How does a protein grip a site built largely from greasy side chains, with polar and charged groups scattered around them? Burying hydrophobic surface pays only if the shapes match, and a polar group taken out of water needs a new partner. Here a nanobody faces that problem on a RAMA domain-containing protein from Nocardiopsaceae. Every structure and binding effect below is a computational prediction, with no experimental measurement behind it.

Target: MRRNTREFDTELRANGEIITLDGVSYQGRTVLEDGPDQFAPLERWAKGVAETLGEPVTWRALEKGDLAARGTVQPGPGAQNLRAL

Starting nanobody: QVQLQESGGGLVQAGGSLRLSCAVSGSISSFLRMDWYRQAPGKQRELVASLALSGLTLYADSVKGRFTITRDNAKNTVYLQMNSLKPEDTAVYYCHARRLSPSEPFGFEDYWGQGTQVTVSS

Modelled complex:
Amino acid sequence: MRRNTREFDTELRANGEIITLDGVSYQGRTVLEDGPDQFAPLERWAKGVAETLGEPVTWRALEKGDLAARGTVQPGPGAQNLRAL
Amino acid sequence: QVQLQESGGGLVQAGGSLRLSCAVSGSISSFLRMDWYRQAPGKQRELVASLALSGLTLYADSVKGRFTITRDNAKNTVYLQMNSLKPEDTAVYYCHARRLSPSEPFGFEDYWGQGTQVTVSS
């Protein structure tokens, strides 16, 4: 049985600026399965970016222009939680 | 597609200095973070220094105050300035870079150079 899916425009930001890199779009369109953890893949991705940058990352998901979900993730503690990262 | 090429390694006396370079075949502004790692014989590869896209830096405690990571965006090159070198700094030094995957949703791509040998004689 195929699960219901919905399409979202997604966005990552650090320090208020959209994360953009050469040859890669991070304001992309993606399909996520309905369910209680629908946005978990996006949140995990945002967490990976936060760990890599050493900075908080805000993520947003929009459905047909309407804000469907947002969140902010922090870089984790431990060895990667050094003063600069 | 993207290639990282280290240079600047060699033999140096303790107390001396070296500057390592990592030339990137693409734009370094496309990477979220660039790092230097090192690996001595019989040991695990360890992080030495990181430079995030924002300019934030991170250093291993063993090199803090002696090593400095910088970048030159116009030359697409990352540097590791190594001062007050010690025999325990002897290792192969690797450049590493991470960016978002251009092809996999929610993915990352990691790139590694081939390494450059640094040998510090006592």

Numbering runs sequentially along each chain, without an antibody numbering scheme. Each variant mutates the running best, initially the starting nanobody, and is compared with it.

## Variant 1: position 100

What does Leu100Phe do in the binder's CDR3 loop?

Prediction: The modelled interaction gets much weaker. Leucine lies against target Tyr26 and Trp45, whereas phenylalanine yields no reliable pose. A rigid ring may not fit beside these aromatics.

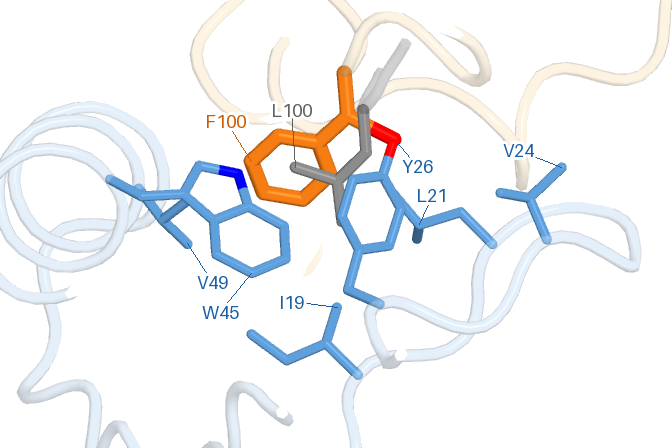
Leu100Phe near target Tyr26 and Trp45, with the old side chain gray, the new one orange and target residues blue. Each close-up shows one of several predicted models, with close polar atoms joined by dashes; only those that persist from model to model count as bonds in the text.

## Variant 2: position 32

How does an isomer fare in CDR1, with Leu32Ile?

Prediction: It ranks far lower. Binder Leu32 meets Val49, Thr52 and Leu53 on a target helix; with isoleucine, the complex becomes uncertain. Branching closer to the backbone may spoil the fit despite equal size.

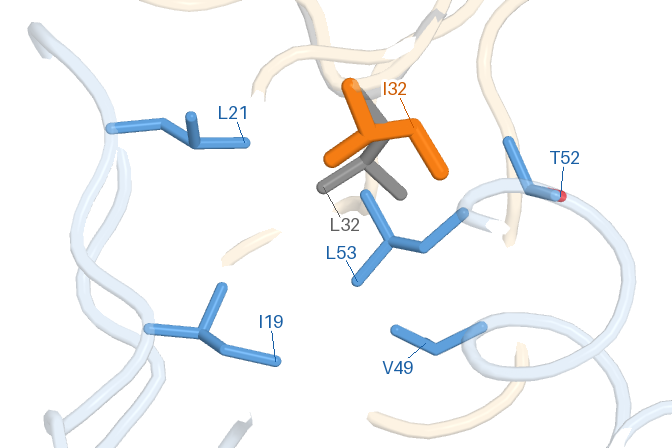
Leu32Ile laid onto the earlier design's pose, with target Val49, Thr52 and Leu53.

## Variant 3: position 106

What follows from Phe106Ile in CDR3?

Prediction: The design is predicted to bind much more weakly. The ring nestles among target Thr30, Leu32, Pro41, Leu42 and Trp45, but the variant cannot be placed confidently. Isoleucine is hydrophobic too, so shape is the likelier problem.

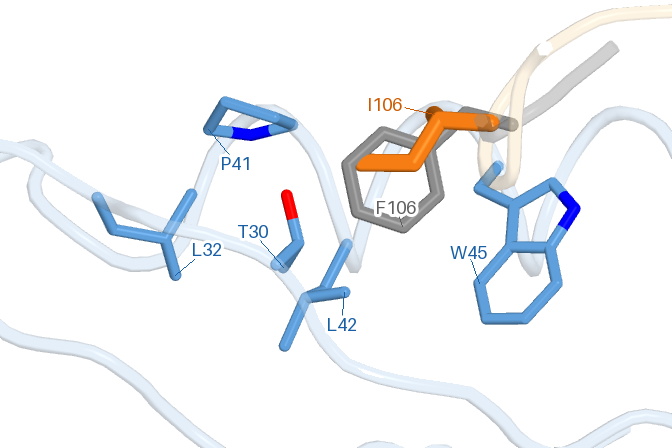
Phe106Ile with target Thr30, Leu32, Pro41, Leu42 and Trp45.

## Variant 4: position 57

What is the effect of Thr57Ala in CDR2?

Prediction: The predicted effect is negative. Threonine only grazes target Ala84 and Leu85, yet alanine leaves the pose in doubt. Such faint contacts do not explain the loss.

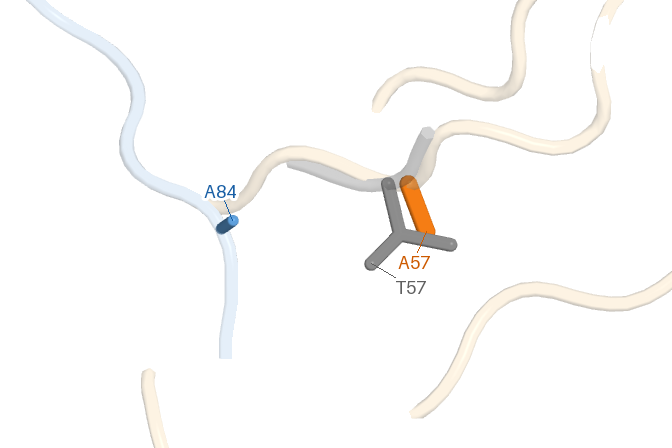
Thr57Ala with target Ala84.

## Variant 5: position 32

What happens when Leu32Asp introduces a charge?

Prediction: The predicted effect is strongly negative. No dependable arrangement replaces leucine's packing against target Val49, Thr52 and Leu53. A carboxylate would probably shed water here without finding a compensating charge.

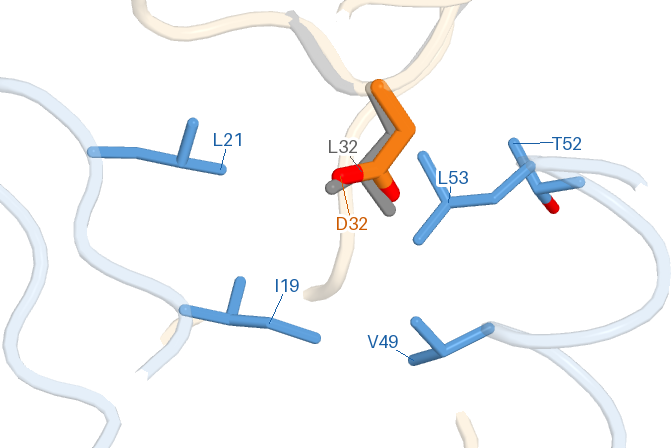
Leu32Asp overlaid on the earlier design's pose, with target Val49, Thr52 and Leu53.

## Variant 6: position 100

Where does Leu100Trp rank?

Prediction: It ranks much lower. Leucine's contacts with target Tyr26 and Trp45 give way to an unresolved binding mode. As with phenylalanine, aromatic bulk seems hard to accommodate.

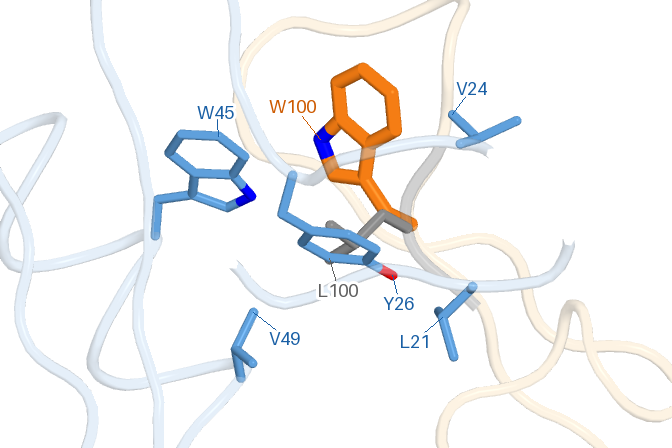
Leu100Trp with target Tyr26 and Trp45.

## Variant 7: position 107

What does the added methyl of Gly107Ala do in CDR3?

Prediction: The modelled interaction gets weaker. Both residues merely brush target Trp45, but elsewhere binder Leu32 loses target Val49, and binder Leu56 loses target Glu55. Glycine may permit a loop conformation that seats the rest of the interface.

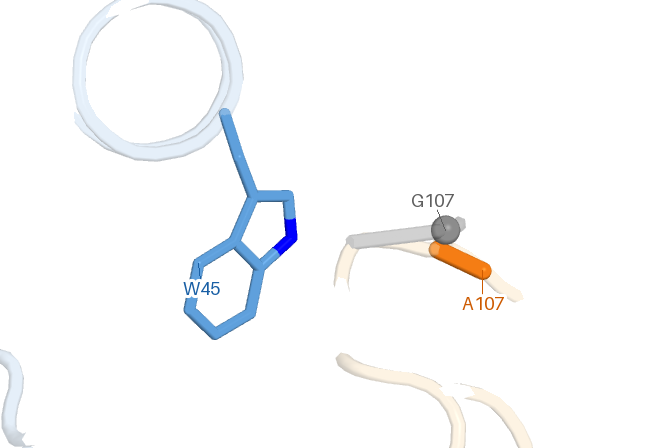
Gly107Ala with target Trp45.

## Variant 8: position 52

How does CDR2 respond to Ala52Leu?

Prediction: This variant is predicted to bind far more weakly. Alanine rests against target Leu53, while leucine gives no trustworthy pose. There may be room only for a small side chain.

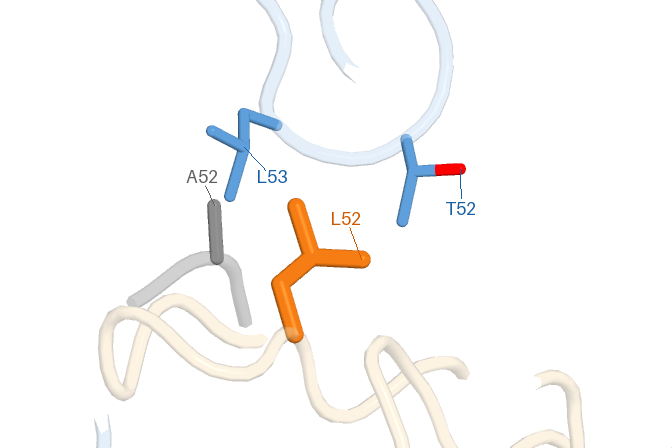
Ala52Leu with target Thr52 and Leu53.

## Variant 9: position 33

What comes of removing a CDR1 charge with Arg33Gln?

Prediction: The design ranks far lower. Arginine lies along target Thr52; with glutamine, the placement is unsure. Either length or charge could matter, and this mutation changes both.

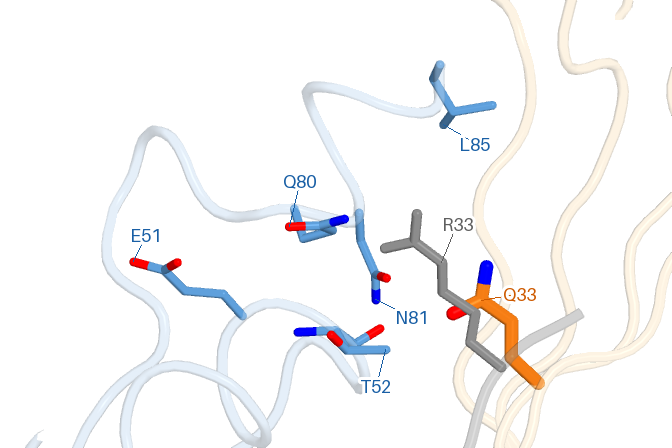
Arg33Gln with target Glu51, Thr52 and Leu85.

## Variant 10: position 108

How does the extra hydroxyl of Phe108Tyr affect CDR3?

Prediction: Its predicted effect is large and negative. Phenylalanine covers target Trp45, Gly48 and Val49, but tyrosine produces no convincing complex. Gly48 lets a ring approach the helix closely, perhaps leaving a hydroxyl neither space nor a partner.

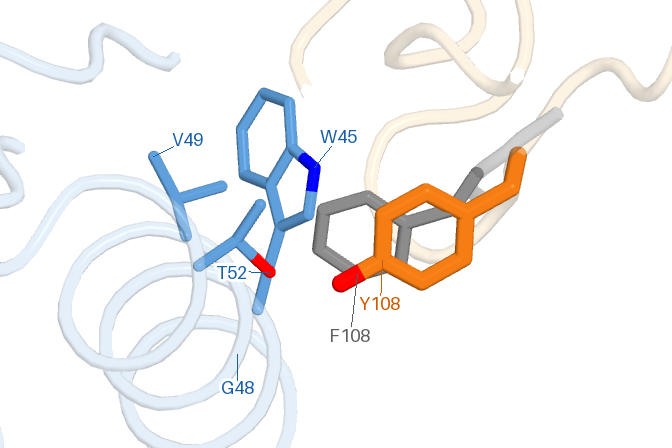
Phe108Tyr with target Trp45, Gly48 and Val49.

## Variant 11: position 106

What about exchanging a ring for an acid, with Phe106Glu?

Prediction: The modelled interaction gets far weaker. Phenylalanine occupies the mostly nonpolar patch around target Pro41, Leu42 and Trp45, whereas glutamate has no settled pose. Burying a charge there is probably costly.

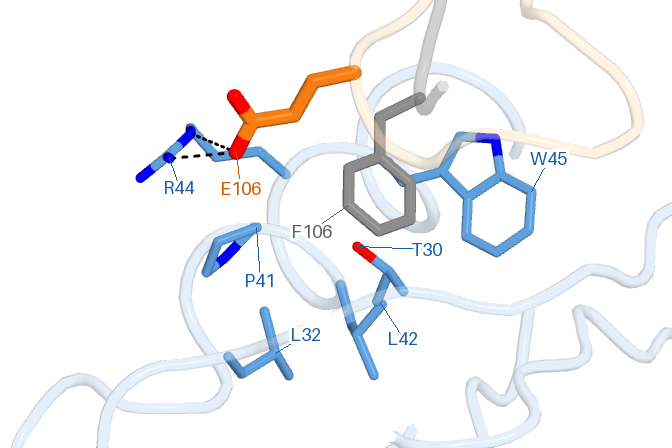
Phe106Glu with target Pro41, Leu42, Arg44 and Trp45.

## Variant 12: position 52

How does Ala52Ser compare?

Prediction: It is predicted to bind more tightly and becomes the running best. Serine keeps alanine's contact with target Leu53. Its small size plausibly fits where leucine does not, but no new hydrogen bond to the target appears, so the gain itself is unexplained.

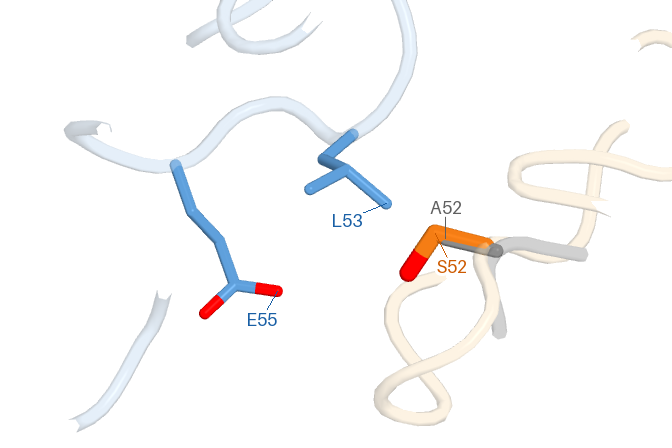
Ala52Ser with target Leu53 and Glu55.

## Variant 13: position 100

With Ser52 in place, what does Leu100Ile do?

Prediction: The ranking is essentially unchanged, and the running best keeps leucine. In this background leucine touches target Trp45, while isoleucine also reaches Val49. The position appears to accept either aliphatic shape, and an added contact need not bring a gain.

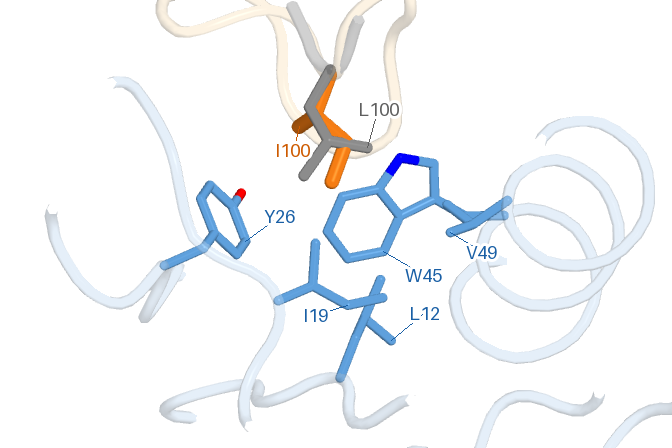
Leu100Ile with target Tyr26, Trp45 and Val49.

## Variant 14: position 106

What results from Phe106Pro?

Prediction: The predicted effect is sharply negative. The ring's packing from target Thr30 across to Trp45 is replaced by an uncertain pose. Proline has little reach and constrains the backbone; either could disturb the loop's fit.

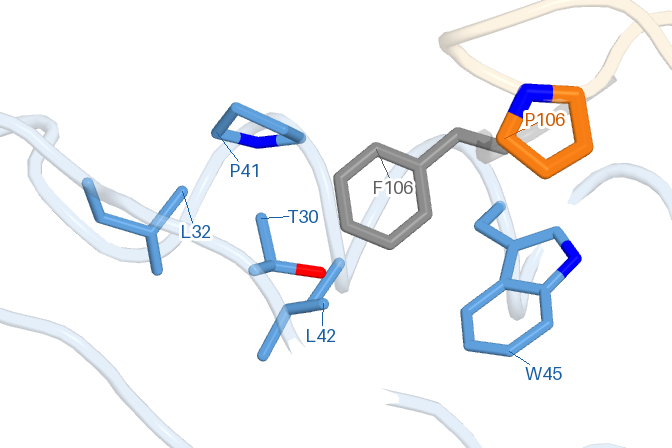
Phe106Pro with target Thr30, Pro41, Leu42 and Trp45.

## Variant 15: position 106

And how does Phe106Leu fare?

Prediction: The modelled interaction gets stronger, and this variant becomes the running best. Leucine gives up target Leu32 but retains Thr30, Pro41, Leu42 and Trp45. Like phenylalanine, and unlike isoleucine, it branches at the gamma carbon, which may carry nonpolar bulk to the right depth. The contacts do not show why it outranks the ring.

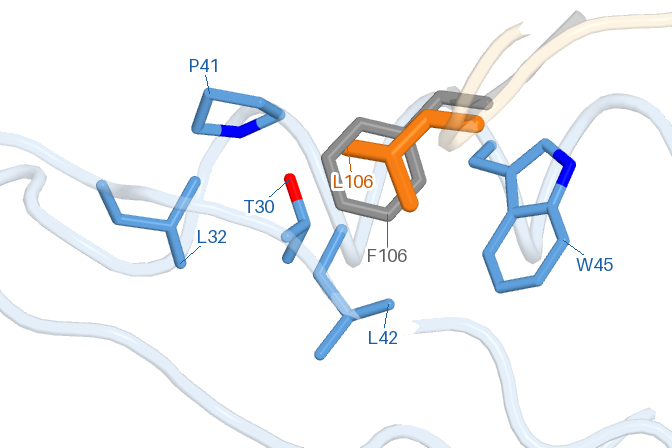
Phe106Leu with target Thr30, Leu32, Pro41, Leu42 and Trp45.

## Variant 16: position 56

On the Ala52Ser/Phe106Leu background, what does Leu56Ile do in CDR2?

Prediction: It ranks higher and is carried forward. Leucine touches target Glu55, Leu82, Arg83 and Ala84; isoleucine keeps only Glu55, and the pose shifts. Binder Ser52 leaves target Leu53, while binder Leu32 gains target Ile19. Binder Arg33 now meets target Leu85 and hydrogen-bonds to the backbone of target Arg83. The benefit probably comes from this reseating.

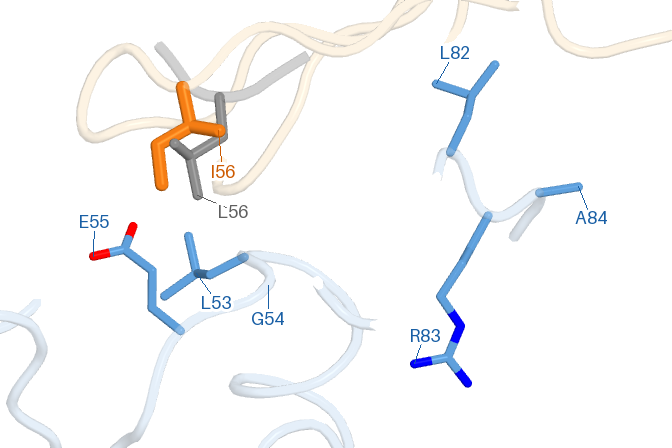
Leu56Ile with target Glu55, Leu82, Arg83 and Ala84.

## Variant 17: position 100

In the shifted pose, what does Leu100Tyr do?

Prediction: The design is predicted to bind much more weakly, so leucine stays. Leucine now contacts target Leu12, Tyr26 and Trp45, while tyrosine leaves no credible pose. This matches the other aromatics and suggests a space better suited to compact aliphatic groups.

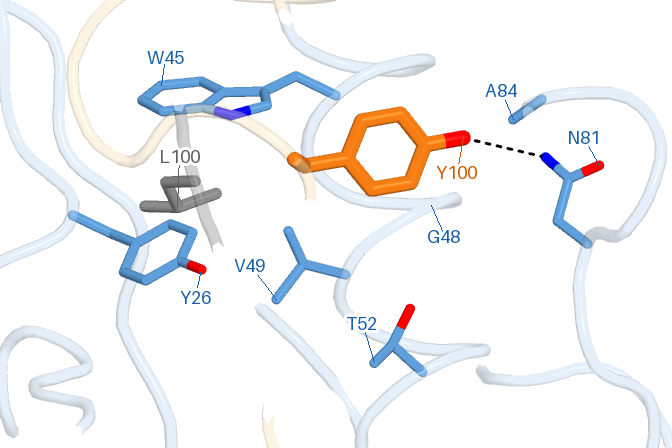
Leu100Tyr with target Tyr26, Trp45 and Val49.

## What the target asks of a binder

The best design overall is Ala52Ser/Leu56Ile/Phe106Leu, which ranks far higher than the start and has a confidently predicted interface.

Final nanobody: QVQLQESGGGLVQAGGSLRLSCAVSGSISSFLRMDWYRQAPGKQRELVASLSLSGITLYADSVKGRFTITRDNAKNTVYLQMNSLKPEDTAVYYCHARRLSPSEPLGFEDYWGQGTQVTVSS

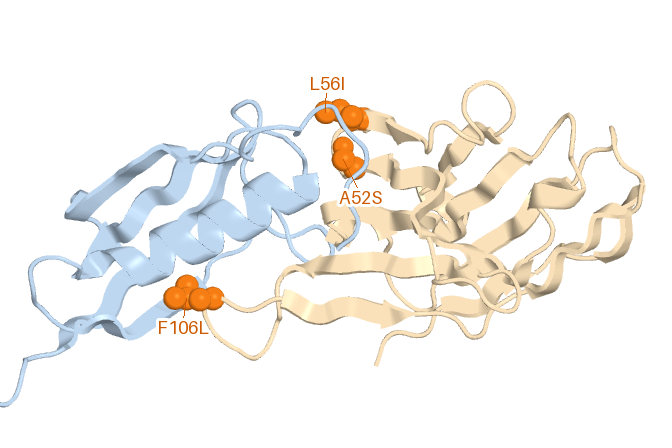
The whole final complex, with the target pale blue, the binder pale orange and side chains that differ from the start as orange spheres.

The predictions favor closely fitted hydrophobic side chains along the target helix from Pro41 to Leu53. Around target Trp45, they favor leucine or isoleucine at binder position 100, leucine at 106 and phenylalanine at 108. Further along, binder Leu32 covers target Val49, Thr52 and Leu53. They also favor arginine at binder position 33, a small serine at 52 and isoleucine at 56, with Thr57 and Gly107 retained.

Polar contacts surround this core in the final model. Target Asp22 takes hydrogen bonds from binder Ser30 and a salt bridge from binder Arg99, while target Glu55 pairs with binder Ser54. Binder Arg33 and framework Tyr37 hydrogen-bond to the target backbone at Arg83 and Leu85, respectively. Of these binder residues, only Arg33 is tested by mutation.

In the binder, the predictions disfavor aromatics at 100, bulk at 52, tyrosine at 108, proline at 106, and acids or isoleucine at 32 and 106. On this surface, they favor a matching shape over hydrophobicity alone.